# Mutating a nanobody against a Methanococcoides glyoxalase family protein

The target was a glyoxalase/bleomycin resistance/extradiol dioxygenase family protein from Methanococcoides, possibly just one domain of it: MIKNTWVNLPVKSLNDSVEFFEKLGFKFNKQFDATNMLLNDNTMVTLVEEPQFKEFAQKEVADTKTTAEAVLVLQIESKDAVNELVDKAISLGAKETRDPHEHGPMFGRSFEDLDGHVWEVFFMNEDEMSKNDEC

The starting binder was a nanobody (VHH): QVQLVESGGGLVQPGGSLRLSCAASGFTLSSYWMYWVRQAPGKGPEWLSHMNPGSDTGKYTDSVKGRFTISRDNAKNTLYLQMNSLKPDDTAVYYCVAISVESIFSEYWGQGTQVTVSS

The site combined a strand surface, including target H101, H103, M106, S110, E120, F122 and M124, with nearby loops. The binder's CDR3 lay mainly against the strands, while CDR2 and the adjoining framework met the target's C-terminal stretch from E126 to N132. Numbering is sequential along each chain, with no antibody scheme.

All structures and binding effects here were predicted, not measured. Each design was built on and compared with the template, meaning the best design up to that point.

## Y35E and G58S

The design with Y35E in CDR1 and G58S in CDR2 ranked worse than the starting template and had no reliable pose. Binder Y35 had rested on target P105, while G58 only grazed target S130 and K131. Replacing a ring with a carboxylate beside a nonpolar proline may have been costly, though the serine could also have contributed.

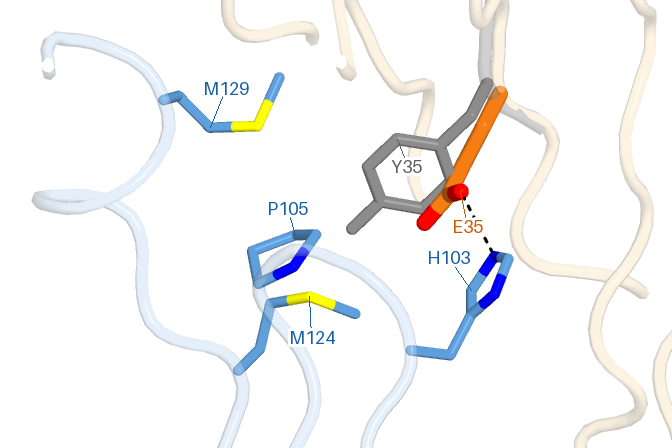
Y35E near target H103, P105, M124 and M129, with the old side chain gray, the new one orange and target residues blue. Here and below, any dashes link polar atoms that lie close in one sampled model; the text counts only contacts that most of the models share.

## I104Y and F105I

Two CDR3 mutations, I104Y and F105I, underperformed in silico. Binder I104 had fitted against target M106, G108, E120 and F122, and F105 against target R98, H101, R109, S110 and E120. The variant could not be placed confidently. Swapping the order of branched and aromatic side chains plausibly mismatched both surfaces.

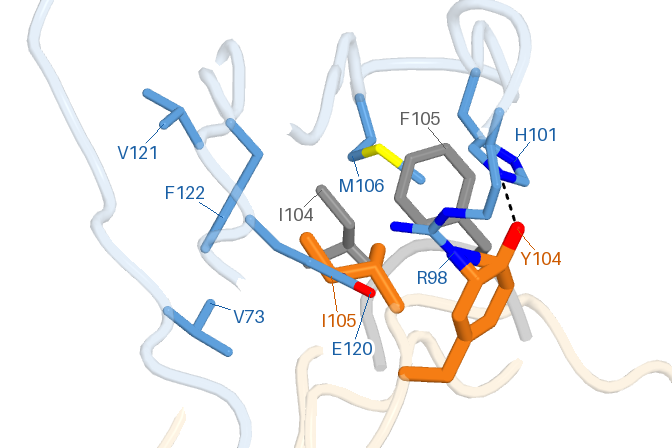
I104Y and F105I among target R98, H101, M106, E120 and F122.

## Y35L, T57V and I104R

Together, Y35L, T57V and I104R were predicted to be damaging, and the binding mode became uncertain. The first two altered side chains that had touched target P105 and K131, respectively. Arginine at binder 104 put a long, charged group where isoleucine had met target M106 and F122, a likely but unproven source of trouble.

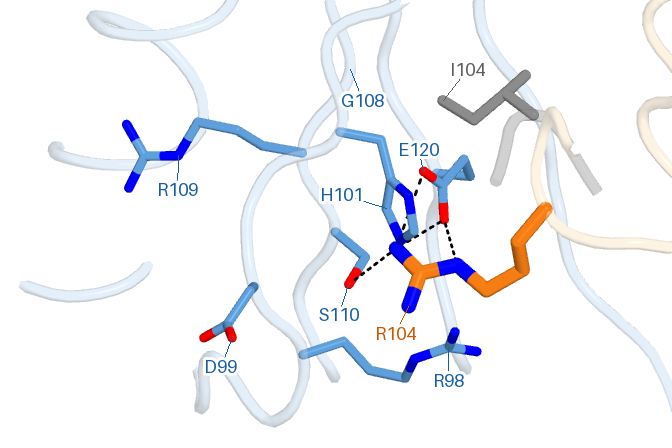
I104R with target R98, H101, R109, S110 and E120.

## I99L and F105P

With I99L and F105P in CDR3, the design ranked far worse. Binder I99 had touched target M106, and no dependable pose showed what leucine did instead. Proline at 105 removed both the aromatic ring and a backbone NH, so it may have sacrificed packing and distorted the loop.

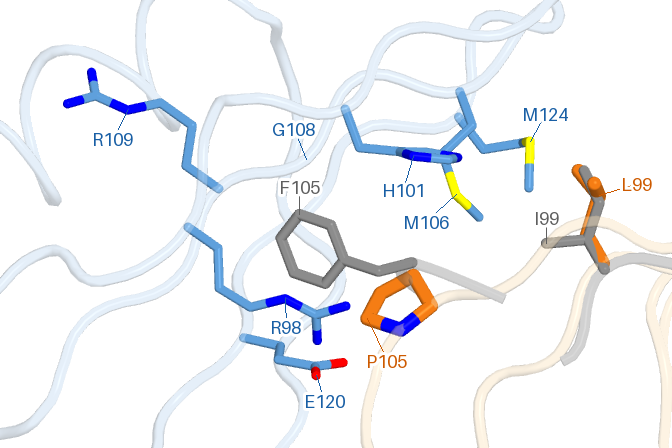
I99L and F105P, with the variant laid onto the template's pose near target R98, H101, M106, E120 and M124.

## N52R and F105Y

N52R in CDR2 and F105Y in CDR3 outperformed the template in silico. Binder Y105 kept most of the phenylalanine's packing and added hydrogen bonds to target S110 and the backbone of target D99. A hydroxyl seemed well suited to this polar rim, where a plain ring left hydrogen-bonding partners unused. Binder R52, like the asparagine, only brushed target E126 in this model, but its contribution could not be separated. This design became the template.

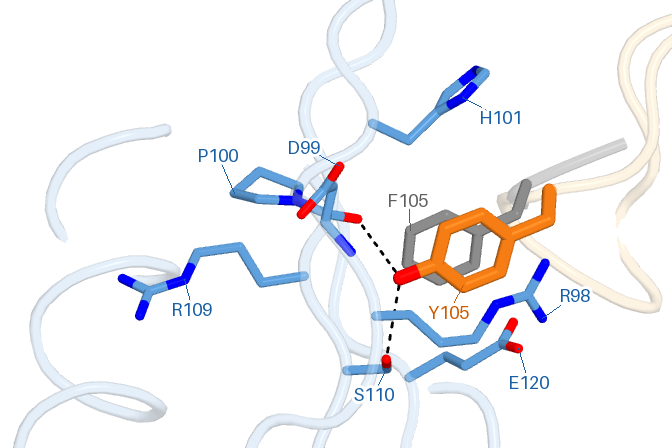
F105Y beside target R98, D99, H101, S110 and E120.

## G58D and K59R

The CDR2 pair G58D and K59R was predicted to be tolerated, ranking about level with the template, which was kept. Binder R59 preserved lysine's salt bridge to target E126 and added a hydrogen bond to the backbone of target M129, while D58 stayed peripheral. The loss of binder T57's contact with target K131 may have offset any gain.

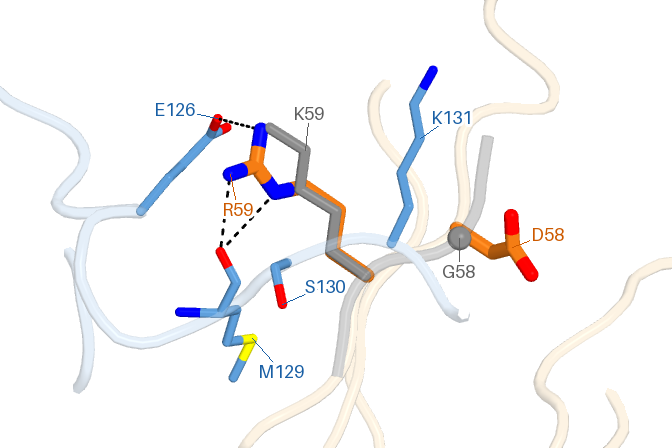
G58D and K59R alongside target E126, M129, S130 and K131.

## K59R, S103F and Y105F

A design combining K59R, S103F and Y105F was predicted to bind worse. This time binder R59 had no salt bridge and lay near the like charge of target K131. Binder F103 lost serine's hydrogen bond to target E120, and F105 shifted toward target M106 and F122 without tyrosine's hydrogen bonds. The added hydrophobic surface apparently did not repay those polar losses.

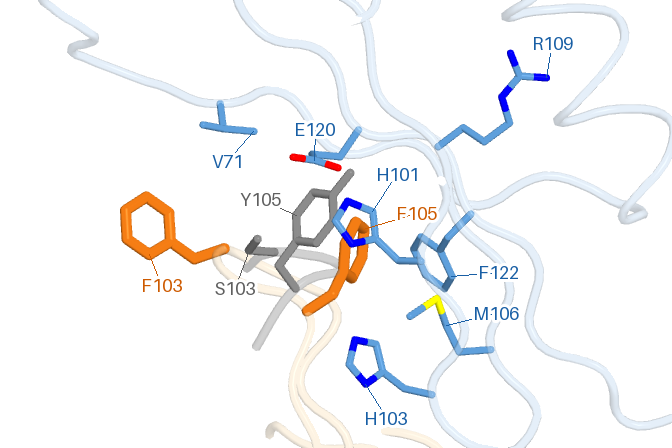
S103F and Y105F with target V71, H101, M106, E120 and F122.

## S103A and Y105W

S103A with Y105W also ranked worse. Alanine could not keep the serine's hydrogen bond to target E120. Binder W105 bonded to that glutamate itself, but lay against target M106, G108 and F122, giving up the bonds to target D99 and S110. Binder I104 also lost target H101, suggesting that the loop had settled differently.

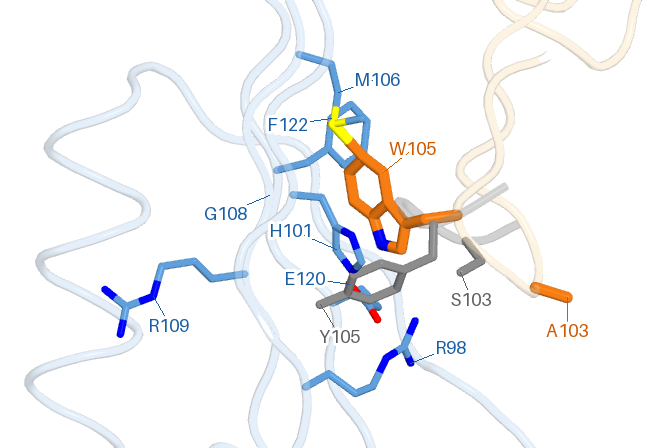
S103A and Y105W near target H101, M106, G108, E120 and F122.

## E102Q and E107Y

Replacing two CDR3 glutamates, through E102Q and E107Y, was predicted to be advantageous. Binder E107 had hydrogen-bonded to target H103. Tyrosine instead packed against both target H101 and H103, while binder framework W109 picked up a hydrogen bond to H103. Q102 remained marginal, though removing its charge near target E120 may have helped alongside the new aromatic contact. Both mutations were carried forward.

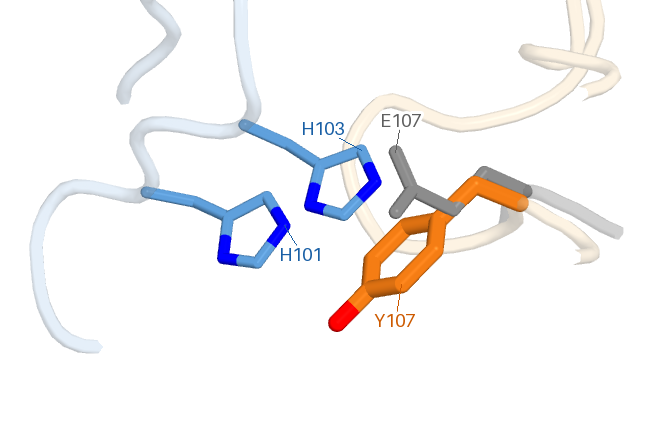
E107Y next to target H101 and H103.

## R52G and Y105E

The design carrying R52G and Y105E ranked far worse. In the current template, binder R52 formed a salt bridge with target E126, and Y105 held its packing and hydrogen bonds. Neither replacement made a stable contact. Glycine had no side chain to offer, and glutamate may have been repelled by target D99 and E120.

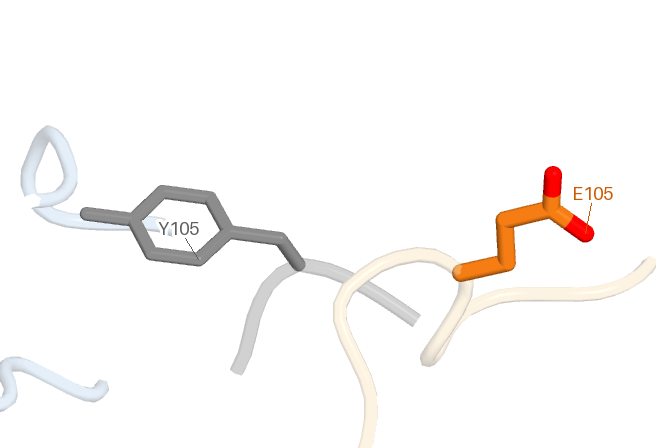
Y105E, with the old binder laid onto the new pose and no target residue near enough to draw.

## Y35W, T57I and I99L

Y35W, T57I and I99L together were predicted to bind better. Where tyrosine had touched only target P105, binder W35 also reached target M124 and M129, so the larger indole seemed to suit this nonpolar patch. I57 retained threonine's contact with target K131. L99 kept target M124 but lost the isoleucine's contacts with target H103 and P105. Tryptophan offered the clearest explanation, though it was not tested alone. All three entered the template.

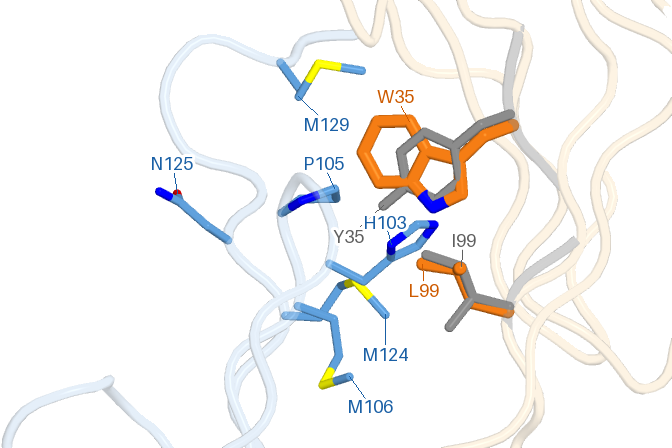
Y35W and I99L around target H103, P105, M106, M124 and M129.

## S31N, Y105F and Y107P

The combination of S31N, Y105F and Y107P underperformed in silico. Binder 31, in CDR1, had no lasting contact either way. F105 still packed but lacked tyrosine's hydrogen bonds, and P107 touched target H103 without reaching H101. Binder S103 and the I104 backbone also lost their bonds to target E120, possibly because proline reshaped CDR3.

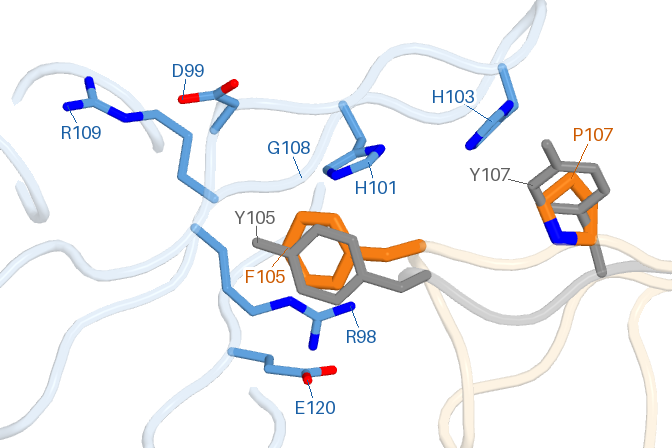
Y105F and Y107P with target R98, D99, H101, H103 and E120.

## R52H and S103R

R52H plus S103R was predicted to bind far worse. Histidine, shorter and mostly neutral, lost the salt bridge to target E126, although binder K59 formed one instead. Binder R103 lost serine's bond to target E120 and found no steady partner. An opposite charge nearby was apparently no substitute for suitable geometry.

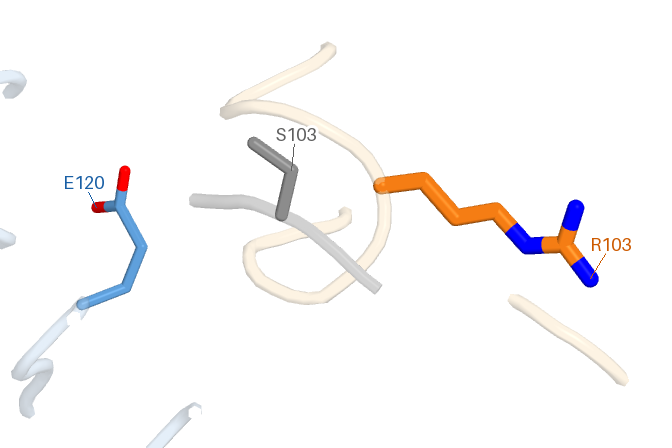
S103R and target E120.

## L99I and Y105F

Reverting two positions with L99I and Y105F gave a design that ranked worse. Binder I99 kept target M124 and added target H103. F105 packed against the same residues as tyrosine but made no hydrogen bonds to target D99 or S110. With so little else changed, this supported a role for the hydroxyl, although isoleucine's different branching may also have mattered.

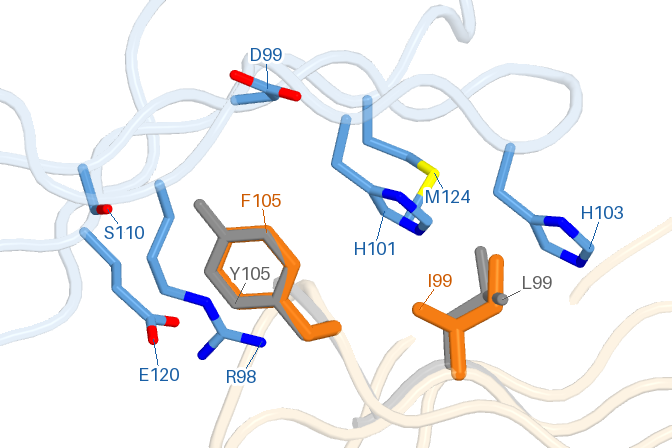
L99I and Y105F near target D99, H103, S110, E120 and M124.

## W35Y, L99I and Y105F

Adding W35Y to L99I and Y105F likewise underperformed the template in silico. Binder 99 and 105 behaved as in the previous design. Y35 held target P105 and M129 but fell short of M124, and binder W33 lost its contact with target Q75. This fitted a preference for the larger ring without establishing its separate effect.

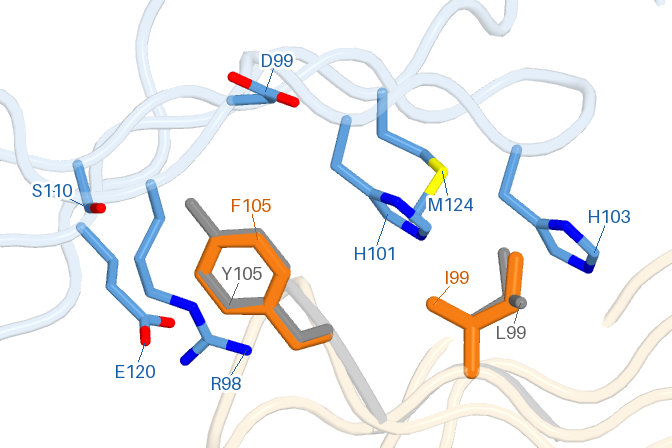
L99I and Y105F with target R98, D99, H101, S110 and M124.

## R52Y and S103G

R52Y and S103G were predicted to be very damaging. Binder Y52 still packed against target E126 and hydrogen-bonded to it, but without arginine's charge. G103 traded the side-chain bond to target E120 for a backbone bond to target R98, and binder Y105 lost its bond to target S110. Weaker charge pairing and a looser CDR3 were both plausible causes.

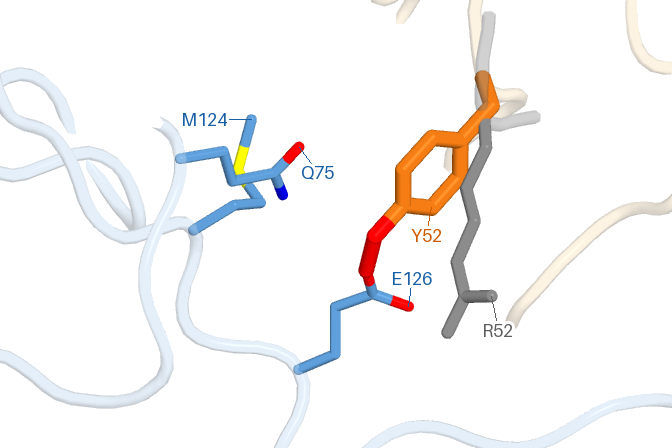
R52Y beside target Q75, M124 and E126.

## S30N, V101G and S106E

The design with S30N in CDR1 and V101G and S106E in CDR3 ranked better. Binder 30 and 106 made no steady contacts before or after, and G101 only skimmed target V73 and F122. Elsewhere, binder L99 gained target P105 and I104 gained packing against target H101. Glycine may have let the loop settle, but the contacts did not clearly explain the result. This became the template.

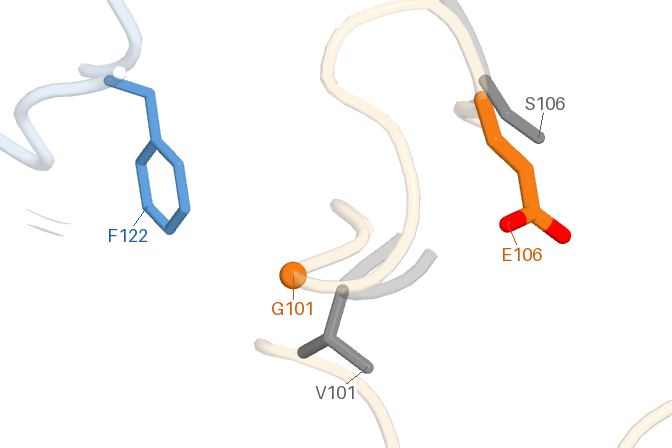
V101G and S106E, with target F122 drawn.

## I104W and Y105K

I104W with Y105K was predicted to bind worse. Binder I104 had packed closely into the strand surface, with backbone hydrogen bonds to target H101 and E120, and Y105 had bonded to target D99 and S110. Neither new residue held a stable contact. Tryptophan was probably too bulky, and lysine could not reproduce tyrosine's flat ring and hydroxyl.

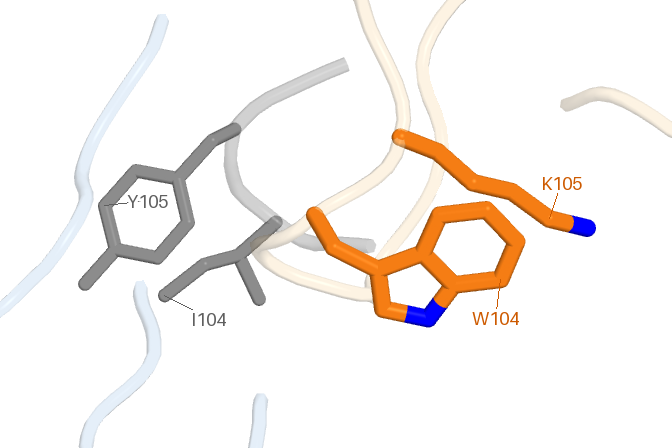
I104W and Y105K, with the old binder laid onto the new pose and no target residue within drawing range.

## The final design and what the target favors

The best design carried S30N, Y35W, N52R, T57I, I99L, V101G, E102Q, F105Y, S106E and E107Y. It ranked far better than the start and had a confidently predicted interface: QVQLVESGGGLVQPGGSLRLSCAASGFTLNSYWMWWVRQAPGKGPEWLSHMRPGSDIGKYTDSVKGRFTISRDNAKNTLYLQMNSLKPDDTAVYYCVALSGQSIYEYYWGQGTQVTVSS

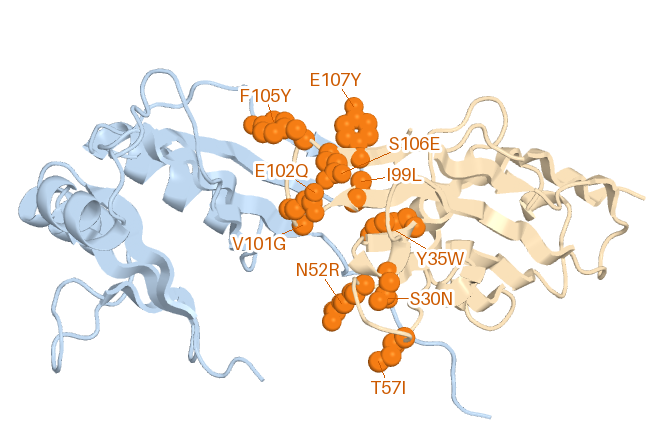
The whole final complex, with the target pale blue, the binder pale orange and side chains differing from the start as orange spheres.

Mutations always came in groups, so individual preferences remained inferences. On the strand surface, the predictions favored isoleucine at binder 104, against target M106, G108 and F122, and tyrosine at 105, packing on target R98 and H101 while bonding to D99 and S110. Tyrosine at binder 107 suited target H101 and H103. Tryptophan at binder 35 and leucine at 99 covered the nonpolar patch of target P105, M106, M124 and M129.

Toward the target's C terminus, the predictions favored arginine at binder 52, paired with target E126. Unchanged binder residues carried much of the rest: W33 on target M124, W47 on target H103 to P105, and H50, K59, Y60 and K65 along target E126 to D133.

The predictions disfavored bulky or charged replacements at binder 104, exchanging tyrosine at 105, giving up arginine at 52, and proline at 105 or 107. Every design that replaced binder S103 also ranked worse, although its bond to target E120 was not among the final contacts.